# Side-chain changes in a minibinder for a Brachyspira glycosyltransferase

The target is a glycosyltransferase from Brachyspira, or possibly one domain of it.

Target sequence: MNKVMNICLISDNKFVEYIATLIVSILKNSSENDNFCFHIIEDGIIEENKNKLLMLKEIKDFEIKFYKPNYDNVEKYKKMAGNIQKKW

Starting binder sequence: LGLRVRRFHMRSPSGEPFNAYVTQVGDNIVILAAPPDASPAEAAVGLALIILNKIEAGVIDIDPDDVDVEELIEELEEEIEKLN

In silico complex, binder last:
Amino acid sequence: MNKVMNICLISDNKFVEYIATLIVSILKNSSENDNFCFHIIEDGIIEENKNKLLMLKEIKDFEIKFYKPNYDNVEKYKKMAGNIQKKW
Amino acid sequence: LGLRVRRFHMRSPSGEPFNAYVTQVGDNIVILAAPPDASPAEAAVGLALIILNKIEAGVIDIDPDDVDVEELIEELEEEIEKLN
Repeated sequence: MNKVMNICLISDNKFVEYIATLIVSILKNSSENDNFCFHIIEDGIIEENKNKLLMLKEIKDFEIKFYKPNYDNVEKYKKMAGNIQKKW
Repeated sequence: LGLRVRRFHMRSPSGEPFNAYVTQVGDNIVILAAPPDASPAEAAVGLALIILNKIEAGVIDIDPDDVDVEELIEELEEEIEKLN
């Protein structure tokens, strides 16, 4: 019986190396019955770097999905943080 | 909400250090890769942004109207401060 674990991450193009390290660690420390779907909020990840992430399937197969960031949510939360001066 | 946060110290293949902040929301694992000098407040905001984006996308099964963003960030920051 295979179980799918959903893993949610965020990265821009400069940070792909770091999330790749995380994915490798997760895959190498998983049990044989664990299956993964990685949900990546991506900000401008170029195709070359997306292909590097897909090459990690050589370690263990997984699903991966890319999502665009929501600019309205980012600005909304930054504004709310400004209203809570101490918290930021 | 009872959120718990774990922190892992890691290095990229190029040798650059970073931290991984890990929390679980329902059946979803949320992970933030952050610079080593990120403050608890910065890490809390980073985790909250991922969580809120996935709630809106329907990946995390929580009604967006039931989420108090300020409480979420405060809870995450409090949990991250416990790691220090």

All structures and outcomes here are computed predictions, and no binding has been measured.

## H to R at 9, L to Y at 32, E to D at 42, A to K at 43

Of these binder residues, only L32, on the third strand, comes steadily near the target, grazing its I10. Together the changes are expected to help, and this mutant becomes the parent sequence.

Y32 now rests against target I10 and D42 brushes target I84, while R9 and K43 find no lasting partner. Binder L49 trades target Y77 for I10 and Y71. Fuller packing around I10 may contribute, but no single change can take the credit.

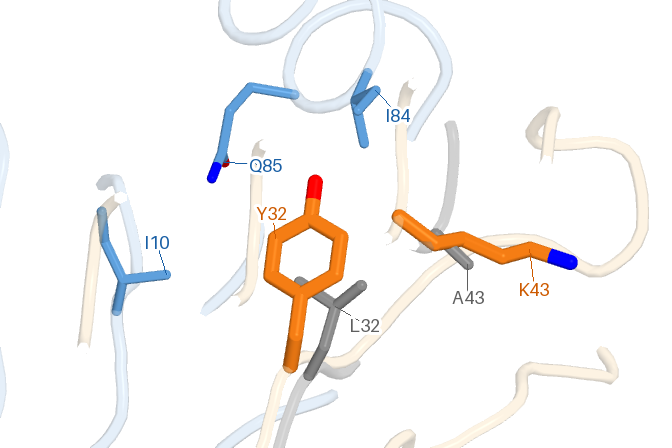
L to Y at 32 and A to K at 43, with old side chains gray, new ones orange, and target I10, I84 and Q85 blue. Here and below, any dashes link polar atoms that lie close in one sampled model; the text goes by what most predictions agree on, which may be fewer bonds.

## F to I at position 18

Binder F18, on the second strand, lies against target Y18, T21, L22 and W88. Isoleucine here is expected to hurt badly.

It keeps Y18 and T21 but loses L22 and W88. A short, branched side chain probably cannot span this partly aromatic surface as the ring does.

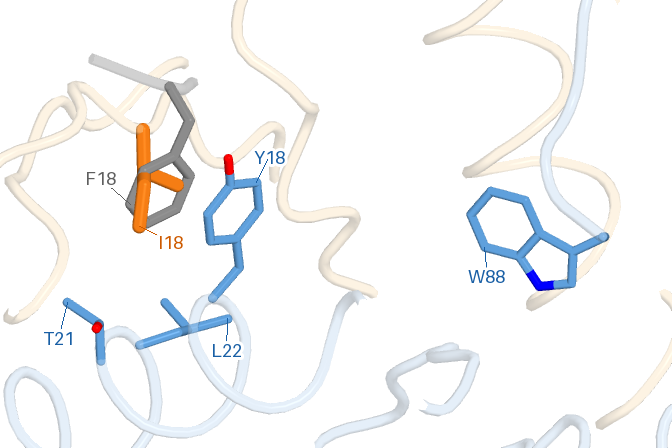
F to I at position 18, with target Y18, T21, L22 and W88.

## E to T at 16, L to W at 49, V to I at 59, E to Q at 70

In the parent sequence, L49 meets target I10 and Y71, and V59 meets target H39 and Y67. E16 and E70 skim target Y18 and Y77, respectively. The combination is expected to hurt a great deal.

W49 keeps target I10 and exchanges Y71 for P69, V74 and Y77. T16 settles on target Y18, I59 keeps the valine's partners, and Q70 grazes target M80. The bulky tryptophan may disturb how the first helix sits, though its effect is not isolated.

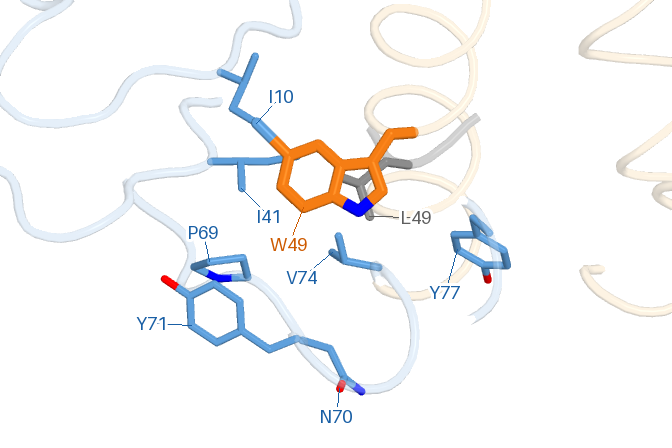
L to W at position 49, with target I10, I41, P69, N70, Y71, V74 and Y77.

## E to D at 16, I to T at 31

Binder E16 lightly touches target Y18. On the third strand, I31 hydrogen-bonds backbone to backbone with target C8 and tucks its side chain among I7, L9 and L22. This pair of changes is expected to hurt.

T31 keeps the backbone bond but loses target I7, while D16 gains a hydrogen bond to target Y18. The likelier cost is a smaller, polar side chain at 31 in a hydrophobic patch.

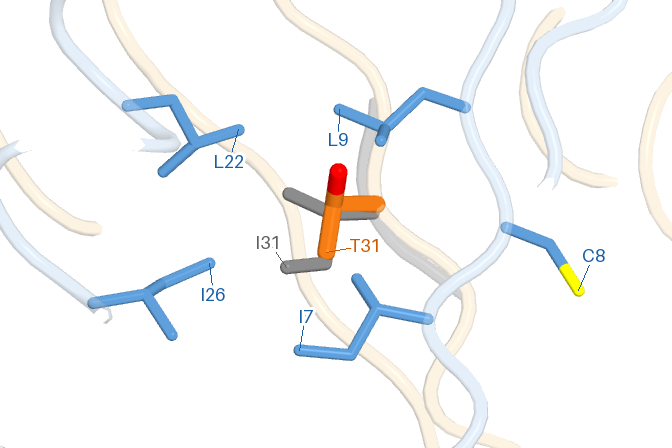
I to T at position 31, with target I7, C8, L9, L22 and I26.

## I to M at position 50

From the binder's first helix, I50 presses on target C8, L9, I10 and I41. The change to methionine is expected to hurt severely.

M50 has the same partners, so its contacts do not explain the drop. Neighbouring L49 shifts from target I10 and Y71 to Y77, hinting that the longer, unbranched chain seats the helix differently.

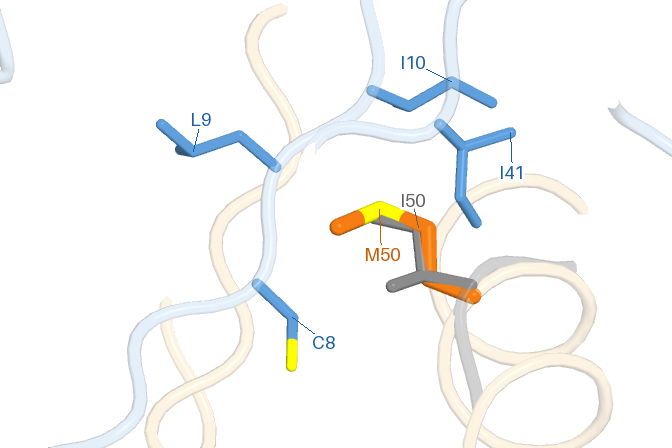
I to M at position 50, with target C8, L9, I10 and I41.

## E to A at position 70

Binder E70, on the second helix, makes only glancing contact with target Y77. Trimming it to alanine is expected to hurt.

A70 has no steady contact with the target, but so small a loss hardly accounts for the result.

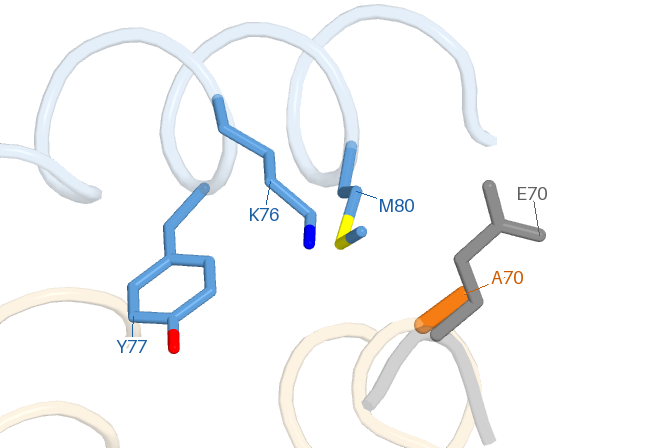
E to A at position 70, with target K76, Y77 and M80.

## L to M at 1, Y to L at 32

Binder L1 has no stable target contact. Y32, which here returns to the starting leucine, lies against target I10. These changes are expected to help, and both enter the parent sequence.

M1 stays clear of the target and L32 only grazes I10. Binder L49 and L52 regain target Y77, and V45 reaches target K78. This suggests the first mutant's gain did not depend on the tyrosine, although the change at position 1 clouds the comparison.

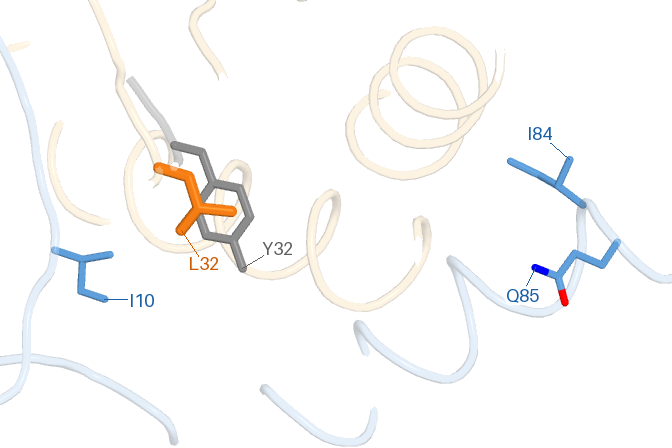
Y to L at position 32, with target I10, I84 and Q85.

## I to A at position 73

On the binder's second helix, I73 leans on target Y77, M80 and A81. Alanine in its place is expected to hurt.

A73 loses all of these, and binder E77 also leaves target A81. The helix probably needs a sizeable hydrophobic side chain to anchor it here.

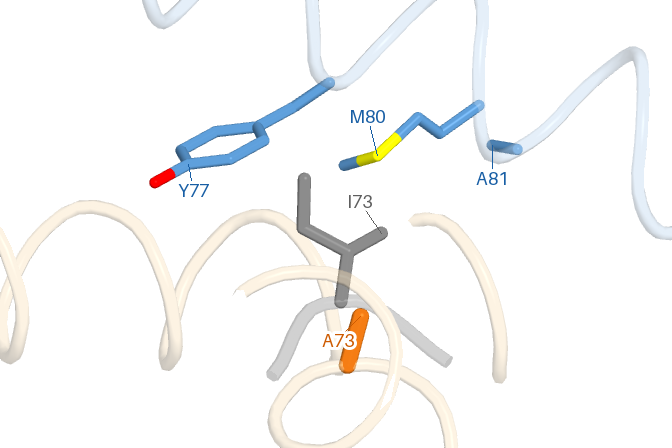
I to A at position 73, with target Y77, M80 and A81.

## I to A at 50, L to Y at 52

Binder I50 covers target C8, L9, I10 and I41, while L52 meets target Y77. Changing both is expected to hurt greatly.

A50 retains only I10, and Y52 makes no steady contact. The effects cannot be separated, but a cavity at 50 is plausible. Taken with the methionine result, it suggests that this site needs both the size and the shape of isoleucine.

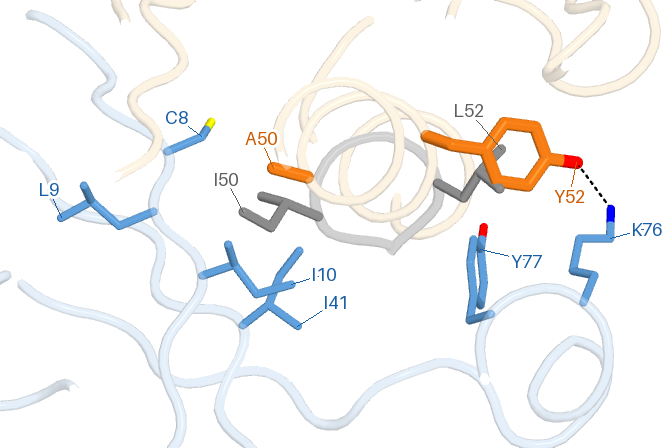
I to A at 50 and L to Y at 52, with target C8, L9, I10, I41, K76 and Y77.

## I to A at position 31

This mutant shortens the binder side chain that sits among target I7, L9 and L22. The change is expected to hurt.

The backbone bond to target C8 survives, but the side-chain packing disappears. As with threonine, binder A20 picks up target L22, apparently without making up the loss. Strand pairing seems to work best with hydrophobic bulk alongside it.

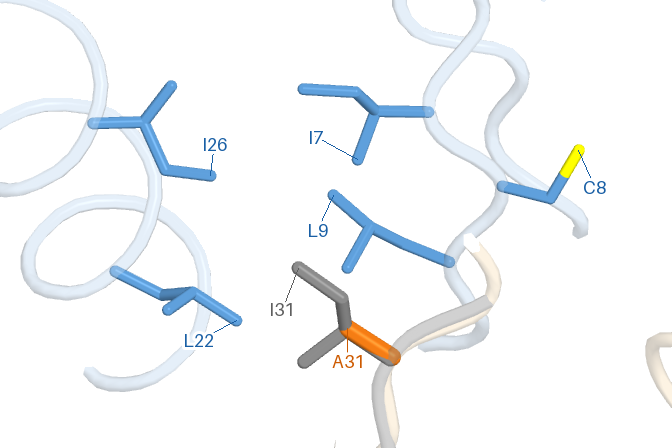
I to A at position 31, with target I7, C8, L9, L22 and I26.

## K to M at position 54

Binder K54, on the first helix, lies along target C8, I41 and Y67. Methionine is expected to help, and it is carried into the parent sequence.

M54 keeps those partners and adds target H39. Elsewhere, binder P35 gains target W88, and L49 moves from target Y77 to I10. Methionine offers much of lysine's reach without the charge, which probably suits this largely nonpolar patch.

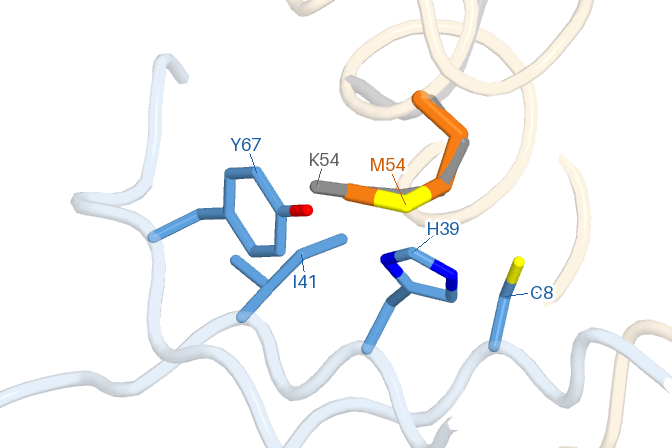
K to M at position 54, with target C8, H39, I41 and Y67.

## P to I at 13, A to V at 34

Binder P13, in a loop, rests on target E17, and A34 skims target F15, I84 and W88. The changes are expected to make little difference, so the parent sequence stays.

I13 only brushes target E17 and T21, while V34 sits more firmly on target W88. A small loss and a small gain may cancel.

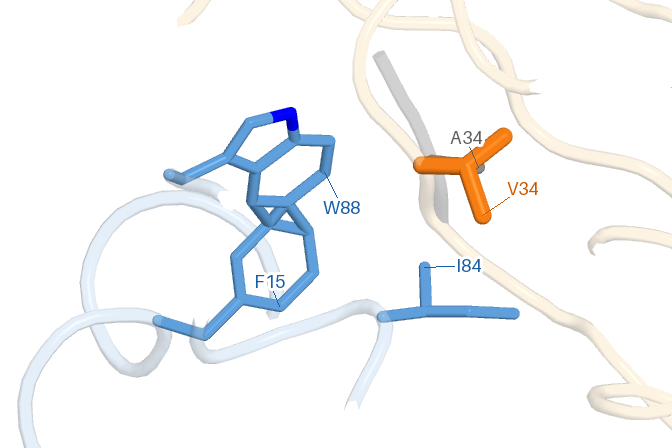
A to V at position 34, with target F15, I84 and W88.

## F to I at 18, A to V at 34, V to L at 45, N to Q at 53

Binder F18 now contacts target Y18, T21 and W88, and A34 grazes target F15, I84 and W88. V45 meets target Y77 and A81, while N53 touches target I41 and hydrogen-bonds to the backbone of N70. This set is expected to hurt.

L45 adds target K78, and Q53 adds target P69 and a hydrogen bond to the K68 backbone. However, I18 keeps only target Y18, and V34 merely skims target F15. Losing the ring at 18, already harmful alone, probably outweighs any gains.

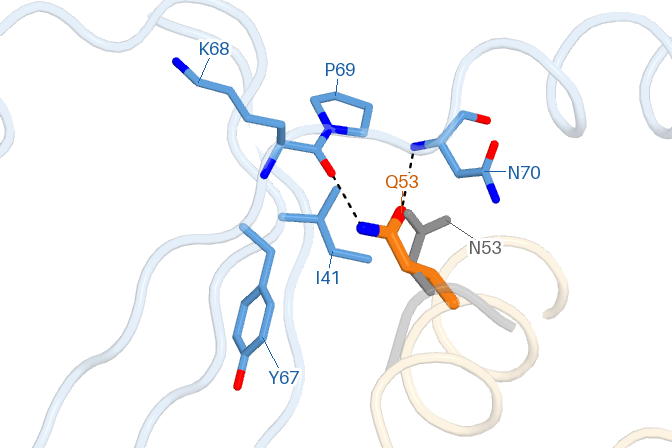
N to Q at position 53, with target I41, Y67, K68, P69 and N70.

## E to N at position 16

Binder E16, on the second strand, lies against target Y18. Asparagine is expected neither to help nor to hurt, and is not kept.

N16 holds the contact and adds a hydrogen bond to the tyrosine. That bond may simply replace one with water.

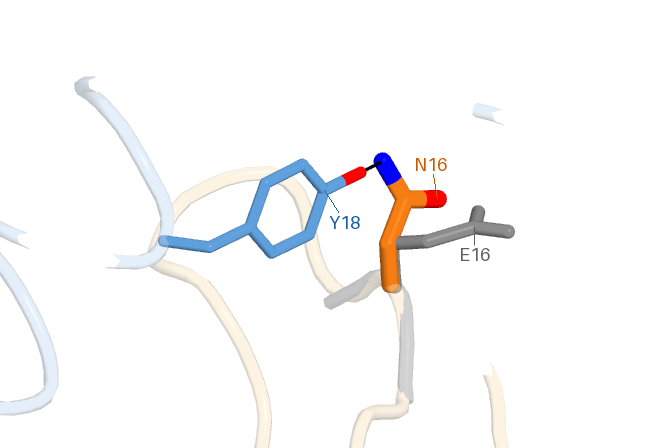
E to N at position 16, with target Y18.

## E to Y at 16, A to E at 38

E16 again starts against target Y18, while the binder's loop residue A38 just reaches target I84 and K87. Little effect is expected, and the parent sequence stands.

Y16 loosens the contact with target Y18, and E38 lies against target K87. The opposite charges show no salt bridge, which may be why they bring no clear benefit.

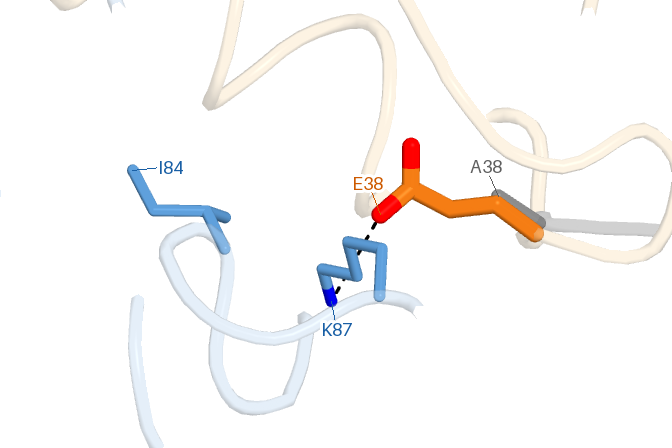
A to E at position 38, with target I84 and K87.

## S to K at 14, A to S at 38, A to L at 41, K to R at 43

These binder residues touch the target only lightly: S14 at E17, A38 at I84 and K87, A41 at M80, and K43 at I84. The mutant is expected to perform much like the parent sequence, which is retained.

S38 settles against target I84, and the others remain marginal. Binder E70 gains a salt bridge to target K76, perhaps offset by binder E16 approaching the like-charged target E17.

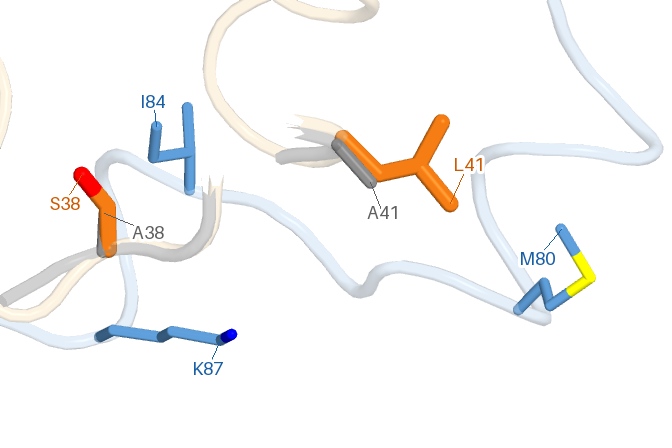
A to S at 38 and A to L at 41, with target M80, I84 and K87.

## R to Y at position 11

Binder R11, on the first strand, has only a faint contact with target T21. Tyrosine is expected to be neutral and is not carried forward.

Y11 makes the same faint contact, so the position is probably too peripheral for its chemistry to matter much.

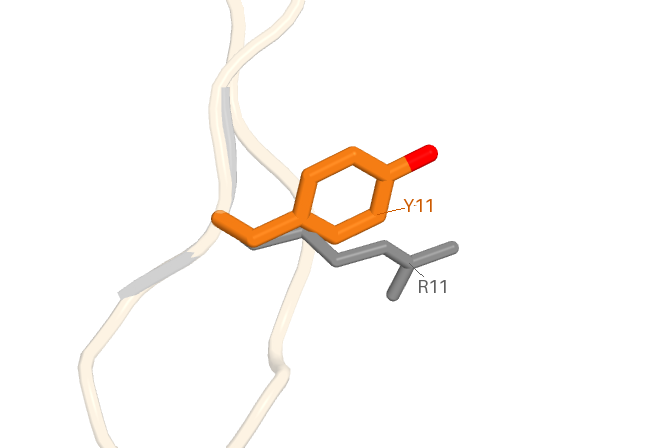
R to Y at position 11, with no target residue near enough to draw.

## S to E at position 14

The binder's loop residue S14 brushes target E17. No appreciable effect is expected from glutamate, and the parent sequence is unchanged.

E14 brings its negative charge close to target E17. Solvent or loop flexibility may soften the repulsion.

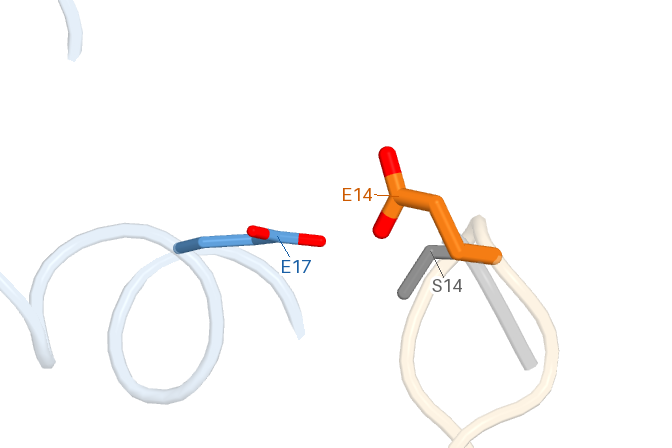
S to E at position 14, with target E17.

## What the target wants from a binder

The best design is the mutant that introduces K to M at position 54, and it is predicted to be far better than the start. It also carries L to M at 1, H to R at 9, E to D at 42 and A to K at 43.

Final binder sequence: MGLRVRRFRMRSPSGEPFNAYVTQVGDNIVILAAPPDASPADKAVGLALIILNMIEAGVIDIDPDDVDVEELIEELEEEIEKLN

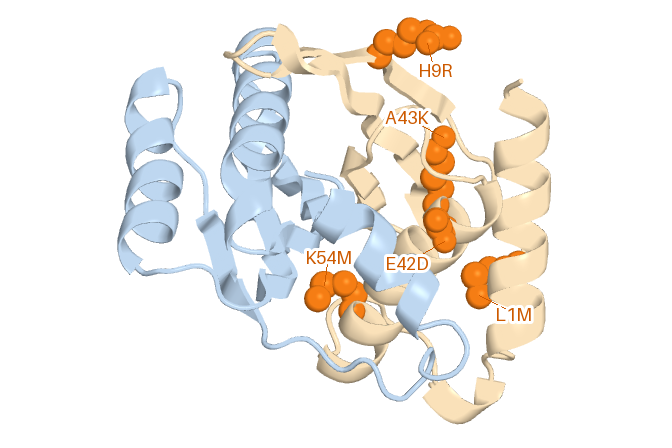
The whole final complex, with the target pale blue, the binder pale orange and side chains that differ from the start as orange spheres.

The predictions favor a binder strand that pairs with the target's backbone at N6 and C8 through I29 and I31, surrounded by well-fitted hydrophobic side chains. They prefer isoleucine at 31 against target I7, L9 and L22, isoleucine at 50 over target C8 to I10 and I41, and methionine over lysine at 54 beside target H39 and Y67. They also favor an aromatic ring at 18 for target Y18, T21 and W88, and hydrophobic bulk at 73 for target Y77. Binder N53 and E56 add modelled hydrogen bonds to target N70.

Binder positions 11, 13, 14, 16 and 38 tolerate substitution with little predicted gain. The changes to avoid are shrinking 31, 50 or 73, placing methionine at 50, removing the ring at 18 and putting alanine at 70. Threonine at 31 and tryptophan at 49 are also suspect, though each appears only alongside other changes.